Mutating a nanobody against TfoX

The target was competence protein TfoX from Pararhodobacter marinus.

Target sequence: MASSAETVAFMREQLSGAGMVEAKRMFGEWGLYLDGKFIGVICDDTLYLKDLPGARAAFPEAETAPPYPGAKPALVASPLLDEPERLCRVARAVWDDLPVPRPKTPRKKP

Starting nanobody, numbered sequentially rather than by an antibody scheme: QVQLQESGGGLVQPGGSLRLSCAASGRLFSIYPVSWFRQAPGKEREFVAVAEWGFGLTFYADSVQGRFTVSRDDAKNTVYLQMNSLKPEDTAVYYCAIDMVTRGGEFVTYWGQGTQVTVSS

Backbone model:
């Protein structure tokens, strides 16, 4: 069962304090981007964030679960939806642990 | 400076198999989902499959479900598309792609050059 657009919009709103949040449909589910990095997914009206050291430290009581059968366990972040300040800190911690998406620019690039 | 490079295309008989590779510059696969699309002559590009490294996410178009398998090799920063039980209808140029977000919040798709797959006797 896919997540509703209303639920996705609410989750984007609760995350908006973390930065620029965009969501994109990904064949039955939603991918979640924060300031240009892919940080999470929304599956079956449930928010999942990547299970990285900074996010785990910011949300140590988090349950982990695969967003769908066969996926890697991720942090179940939906309990933080009514605590947007903490949710944003956890999302930002995910972002901080992800690599820079741009490769180094060659000197001759126009 | 997103660079994606497909390889592994060729000519194969109906019922045959082929494995495509998509390699990316930089650390893109550790951040972003990688999609496979295809475009047959005179048709629009169509979605084939998507893989995402951090969550282990894979999804398939109905037309290829059960015949194509997406996999990844994290050590090589490479995504594969294994195509089995190939049909003439699978003849197309196959592309890998990554969606990124601009500073203005718009999605932009970056495409590889494509690799030709021809299924014919």

All structures and effects were computed, by comparing predicted interfaces, and none was measured.

The first variant changed binder arginine 27 to phenylalanine in CDR1 and aspartate 99 to glutamine in CDR3. Arg27 had touched target Pro99, and Asp99 had formed a salt bridge with target Lys24. With both mutations, the binder was predicted to underperform the starting sequence. Phe27 found no steady partner, and neutral Gln99 gave up the salt bridge, a plausible cost despite a new backbone hydrogen bond with target Tyr33.

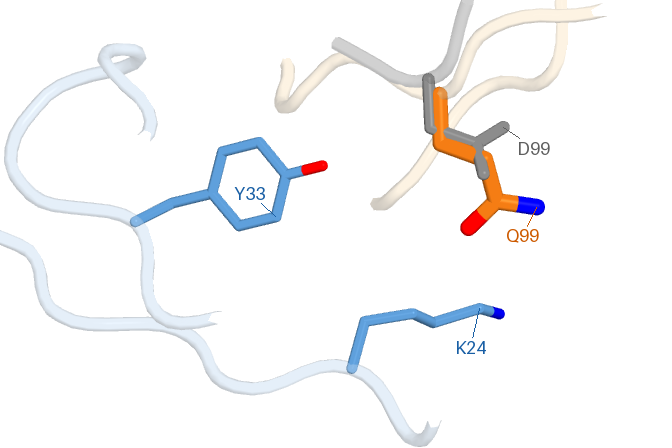
Aspartate 99 to glutamine, with the old side chain gray, the new one orange and target Lys24 and Tyr33 blue. Dashes in these pictures mark polar contacts in a single prediction; some don't hold up in repeat predictions, and the text doesn't count them.

Next came tyrosine 32 to leucine in CDR1 and leucine 57 to isoleucine in CDR2. Tyr32 had contacted target Tyr33, Gly36, Lys37 and Pro101, while Leu57 met target Tyr68. The pair was predicted to be favorable and became the parent sequence. Leu32 kept only target Tyr33, and Ile57 stayed against Tyr68. Binder Ile31 gained a backbone hydrogen bond with target Phe38 while losing one to Lys50, so CDR1 may have settled differently.

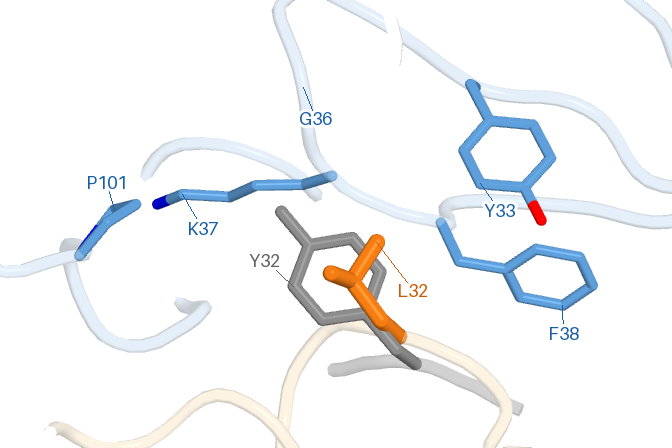
Tyrosine 32 to leucine, with target Tyr33, Gly36, Lys37, Phe38 and Pro101.

The same positions, resting on target Tyr33 and Tyr68, were then mutated again: leucine 32 to phenylalanine and isoleucine 57 to tyrosine. The binder ended up with far worse predicted binding. Both rings kept those partners, but binder Ile31 lost target Lys37 and Phe38, suggesting that the added bulk displaced CDR1.

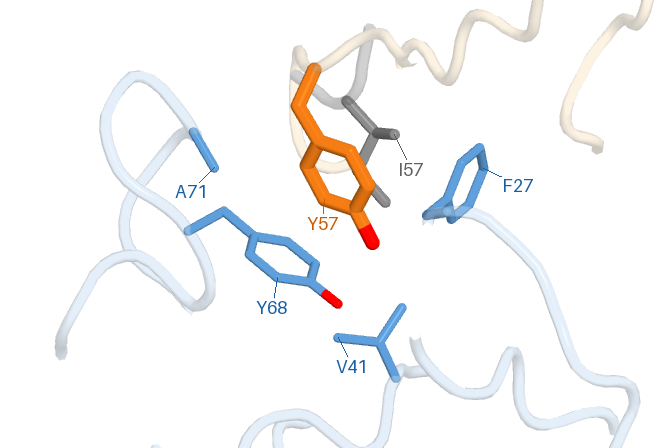
Isoleucine 57 to tyrosine, with target Phe27, Val41, Tyr68 and Ala71.

Isoleucine 31 to phenylalanine was paired with glycine 56 to asparagine. Ile31 had nestled among target Lys37, Leu98, Pro99 and Pro101, whereas Gly56 only skirted the target loop around Gly70. Predicted affinity decreased relative to the parent sequence. Asn56 hydrogen-bonded to the Gly70 backbone, but Phe31 retained only Pro99, perhaps fitting poorly where a branched chain had sat.

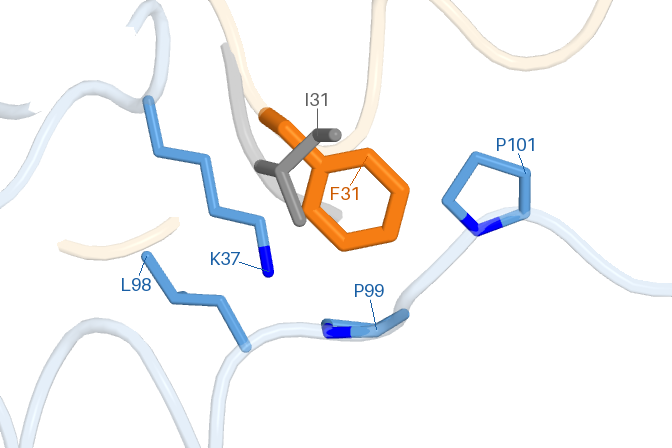
Isoleucine 31 to phenylalanine, with target Lys37, Leu98, Pro99 and Pro101.

In CDR3, a variant combined arginine 103 to isoleucine with phenylalanine 107 to isoleucine. Arg103 had grazed target Met20, and Phe107 had covered target Glu22, Ala23, Lys24 and Tyr33. It was classed as strongly affinity-reducing in the prediction. Ile103 remained peripheral, Ile107 lost Ala23, and CDR1 shed contacts too. A flat ring probably covered these target strands better.

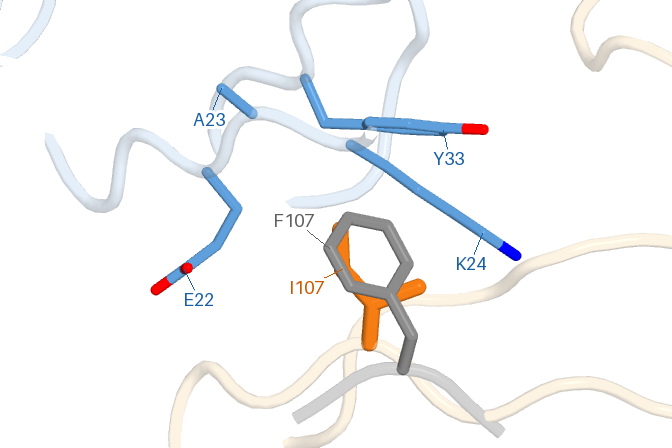
Phenylalanine 107 to isoleucine, with target Glu22, Ala23, Lys24 and Tyr33.

Phenylalanine 55 to tryptophan came with isoleucine 57 to asparagine. Phe55 had occupied a largely hydrophobic pocket including target Phe38, Ile39, Val41, Leu49 and Ala74, and Ile57 had leaned on target Tyr68. This binder was predicted to fall far short of the parent sequence. It could not be placed reliably, so its contacts were unknown. Tryptophan may have overfilled the pocket, or asparagine may have been too polar for its site.

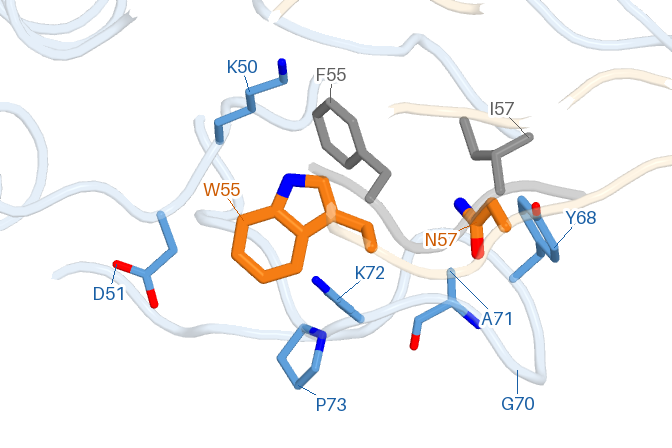
Phenylalanine 55 to tryptophan and isoleucine 57 to asparagine, overlaid on the parent pose, with target Lys50, Tyr68, Ala71 and Lys72.

Another CDR2 variant carried isoleucine 57 to serine and phenylalanine 59 to arginine, replacing the partners of target Tyr68 and Phe27, respectively. The predicted effect was highly unfavorable. Ser57 hydrogen-bonded to Tyr68, and Arg59 moved there too, abandoning Phe27. Polar groups seemed poor substitutes for hydrophobic cover over these rings.

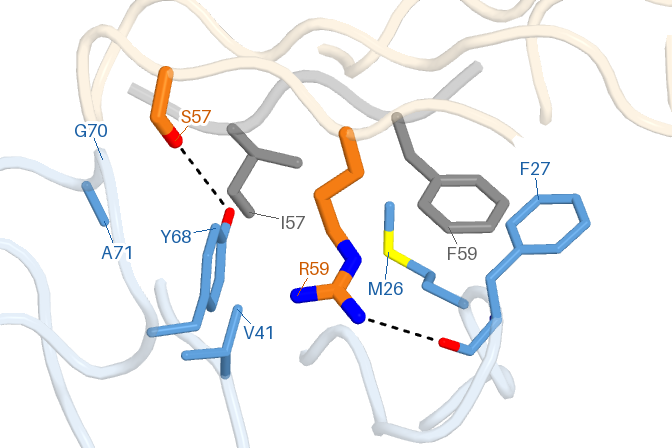
Isoleucine 57 to serine and phenylalanine 59 to arginine, with target Met26, Phe27, Val41 and Tyr68.

Phenylalanine 59 to isoleucine was then tried with phenylalanine 107 to tyrosine. The former ring had met target Phe27, the latter target Glu22 through Lys24 and Tyr33. Modelled binding came out much worse. Ile59 still reached Phe27, but Tyr107 hydrogen-bonded to the target Gly36 backbone and left Ala23 and Lys24. Its hydroxyl may have drawn the ring out of place, though losing the ring at 59 could also have mattered.

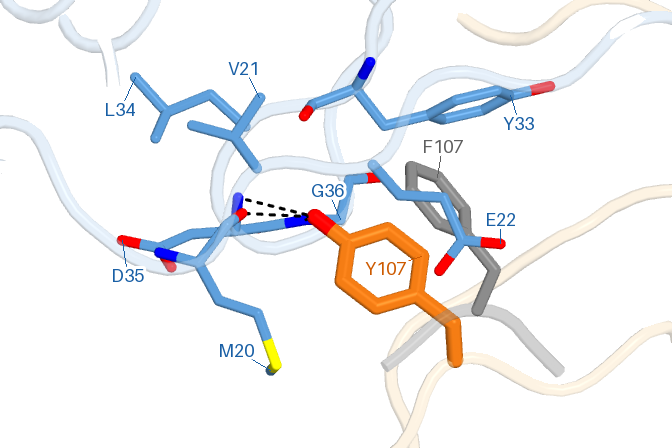
Phenylalanine 107 to tyrosine, with the old binder overlaid on the new pose beside target Met20, Glu22, Tyr33 and Gly36.

The next mutations were proline 33 to asparagine and phenylalanine 55 to methionine. Pro33 had sat against target Met26, Tyr33 and Phe38, and Phe55 in the pocket beside Phe38. Predicted affinity dropped sharply. No dependable binding position emerged, possibly because both sites needed a rigid, nonpolar ring.

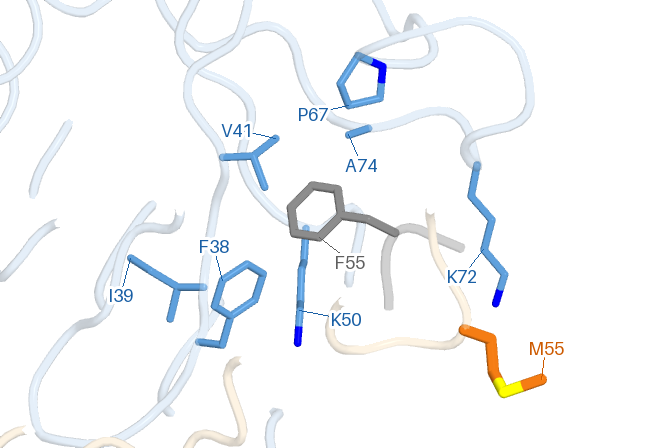
Phenylalanine 55 to methionine, overlaid on the parent pose, with target Phe38, Ile39, Val41, Lys50 and Ala74.

Within CDR1, isoleucine 31 to lysine accompanied proline 33 to serine. Ile31 had lain between target Lys37 and the Leu98 loop, and Pro33 against target Met26, Tyr33 and Phe38. The prediction marked this variant as severely affinity-reducing, and its placement was uncertain. Lysine would have brought like charge near target Lys37, while serine may have loosened the loop.

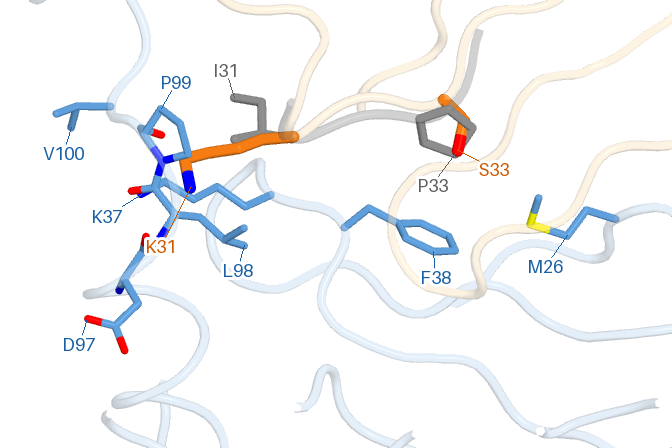
Isoleucine 31 to lysine and proline 33 to serine, overlaid on the parent pose, with target Met26, Lys37, Phe38 and Leu98.

Leucine 28 to phenylalanine altered a CDR1 residue with no consistent target contact in the parent sequence. With it, the binder was predicted to outperform that sequence, and it was carried forward. Phe28 reached target Pro101. Aromatic faces stack well on proline rings, which likely explained the gain from this lone mutation.

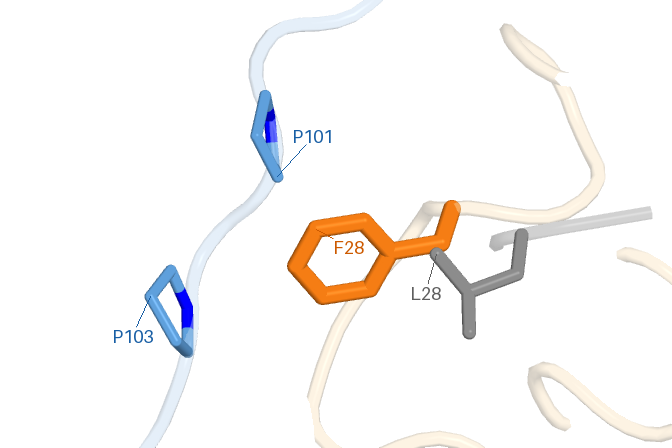
Leucine 28 to phenylalanine, with target Pro101 and Pro103.

Leucine 32 to tyrosine, a reversion, was combined with glycine 54 to aspartate. Leu32 had touched only target Tyr33, and Gly54 had brushed target Lys50 and Lys72. The computed effect was favorable, and both mutations entered the parent sequence. Tyr32 recovered target Lys37 and its hydrogen bond to the Gly36 backbone, while Asp54 formed a salt bridge with Lys50. Since an earlier variant had improved while losing Tyr32, the new charge pair was an attractive explanation, though unproven.

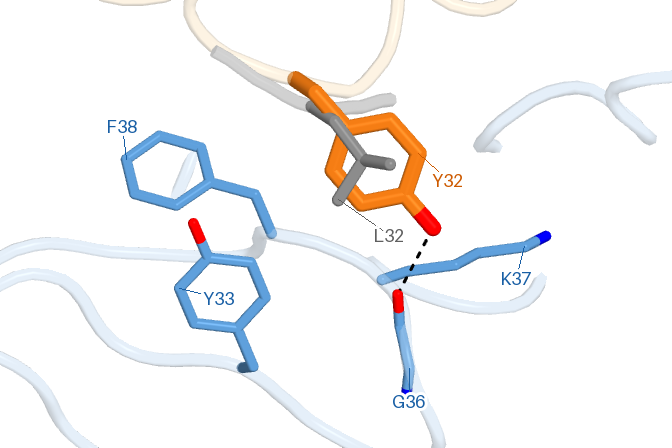
Leucine 32 to tyrosine, with target Tyr33, Gly36, Lys37 and Phe38.

Phenylalanine 28 to tryptophan and aspartate 54 to leucine then replaced the partners of target Pro101 and Lys50. The binder was left with far poorer predicted binding. Both contacts persisted, but leucine could not form the salt bridge. That loss probably hurt, and the larger ring may have contributed, as neighboring CDR1 residues lost target Pro99 and Lys37.

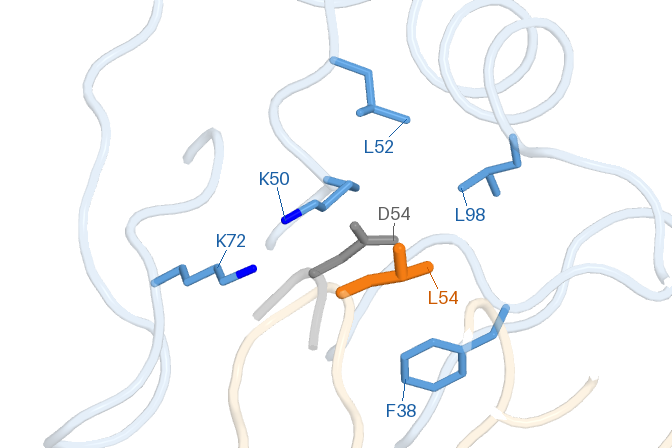
Aspartate 54 to leucine, with target Phe38, Lys50, Leu52, Lys72 and Leu98.

A further variant introduced glycine 56 to alanine and glycine 104 to valine, at sites that had scarcely reached the target's Gly70 to Lys72 loop and Met20, respectively. Expected affinity decreased. Val104 added little, and Ala56 touched target Lys72 while binder Trp53 lost its backbone hydrogen bond to that residue. As with asparagine earlier, a side chain at 56 may have disturbed a turn suited to glycine.

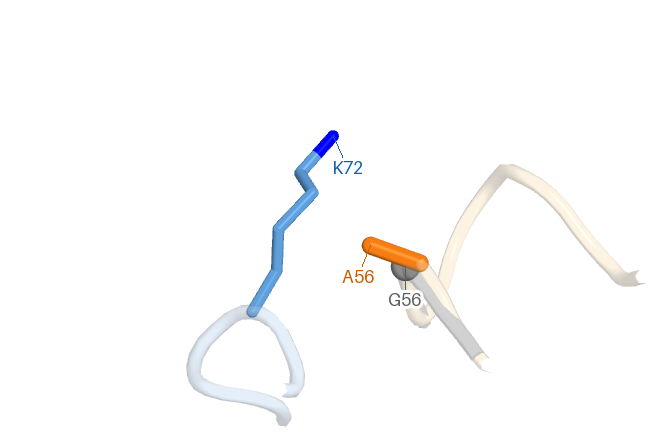
Glycine 56 to alanine, with target Lys72.

Phenylalanine 28 to histidine was tested with phenylalanine 59 to tyrosine. Phe28 had rested on target Pro101, and Phe59 on target Phe27 and Tyr68. The variant was computed to be roughly affinity-neutral and was not kept. His28 shifted to target Pro99 and Val100, binder Phe29 took over Pro101, and Tyr59 retained Phe27. Gains along CDR1 may have offset losses, including the salt bridge from binder Asp99.

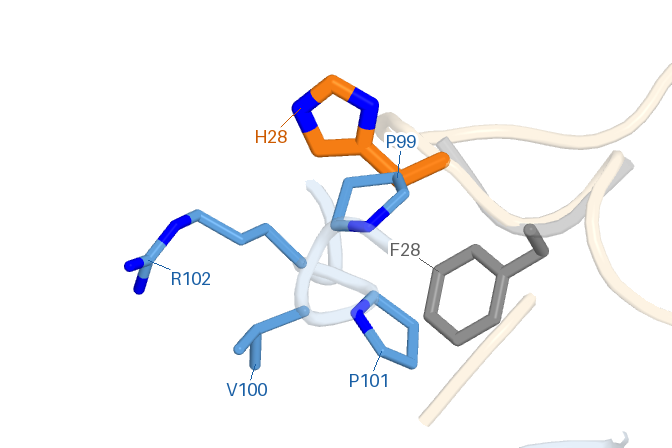
Phenylalanine 28 to histidine, with target Pro99, Val100, Pro101 and Arg102.

Phenylalanine 59 to valine came with glycine 105 to alanine. Phe59 had spanned target Phe27 and Tyr68, while Gly105 hovered near target Met20 and Glu22. The binder was predicted to trail the parent sequence. Ala105 made firmer contact with both neighbors, but Val59 lost Tyr68, and binder Asp99 lost its salt bridge. Valine was probably too short to replace the ring.

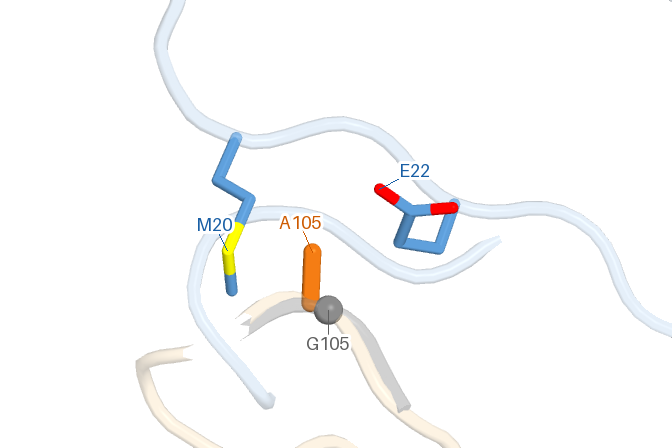
Glycine 105 to alanine, with target Met20 and Glu22.

Proline 33 to isoleucine changed only the binder residue then lying against target Phe27 and Phe38. The mutation was predicted to be very unfavorable, leaving no trustworthy placement. Since a hydrophobic replacement fared poorly by itself, proline's compact shape or backbone restraint likely mattered beyond its nonpolar character.

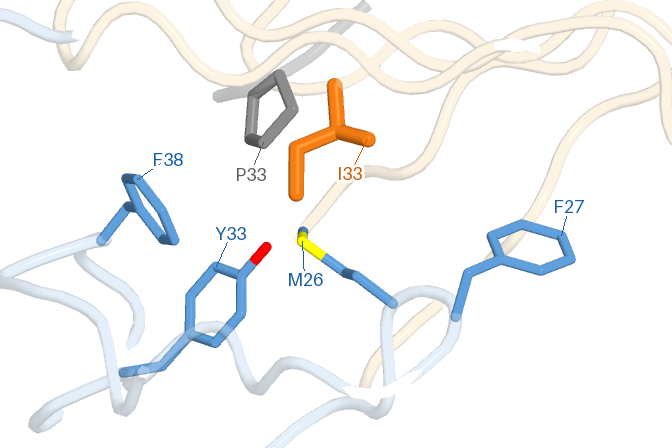
Proline 33 to isoleucine, overlaid on the parent pose, with target Met26, Phe27, Tyr33 and Phe38.

Glycine 26 to alanine was paired with valine 101 to proline. Gly26 had just reached target Arg102, and Val101 had contacted target Glu22 and Tyr33. Predicted binding stayed about the same, and the parent sequence was retained. Ala26 met target Pro101, and the binder's new proline added target Gly36. Shuffled contacts around target Phe27 may have cancelled these additions.

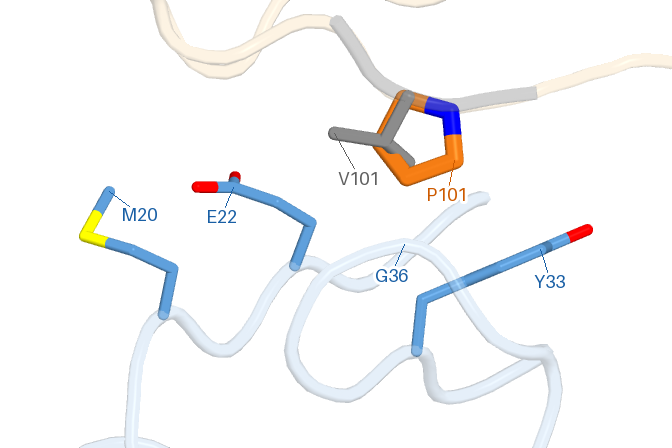
Valine 101 to proline, with target Met20, Glu22, Tyr33 and Gly36.

The best design differed from the start by leucine 28 to phenylalanine, glycine 54 to aspartate and leucine 57 to isoleucine. It had a confidently modelled interface and was predicted to bind far better than the starting nanobody.

Final sequence: QVQLQESGGGLVQPGGSLRLSCAASGRFFSIYPVSWFRQAPGKEREFVAVAEWDFGITFYADSVQGRFTVSRDDAKNTVYLQMNSLKPEDTAVYYCAIDMVTRGGEFVTYWGQGTQVTVSS

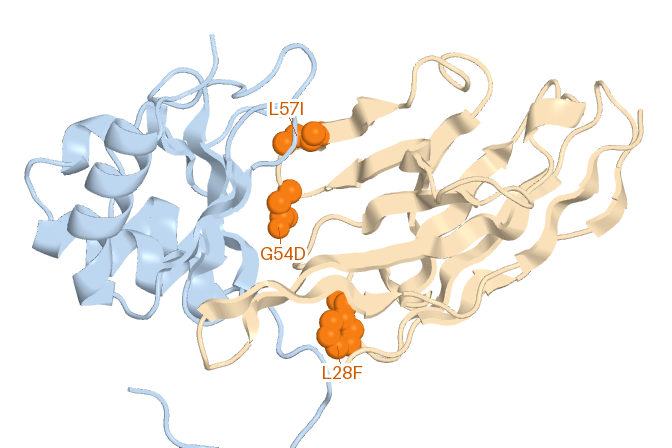
The final complex, with the target pale blue, the binder pale orange and side chains differing from the start as orange spheres.

The predictions favored a binder with Phe55 in the hydrophobic pocket, Pro33 against target Phe38 and Phe107 across the target strands at Glu22 and Tyr33. They favored branched nonpolar chains at binder 31 and 57, an aromatic ring at 59 over target Phe27, and phenylalanine at 28 against target Pro101. Acidic residues suited the target's lysines, with binder Glu52 and Asp54 meeting Lys50 and Asp99 meeting Lys24. Binder position 32 accepted leucine or tyrosine.

The clearest change to avoid was replacing binder Pro33. With less certainty, because these mutations came in pairs, the predictions also discouraged replacing Phe55 or Phe107, putting polar groups or large rings at 31 or 57, losing the ring at 59, adding a side chain at 56 and neutralizing the acids at 54 or 99.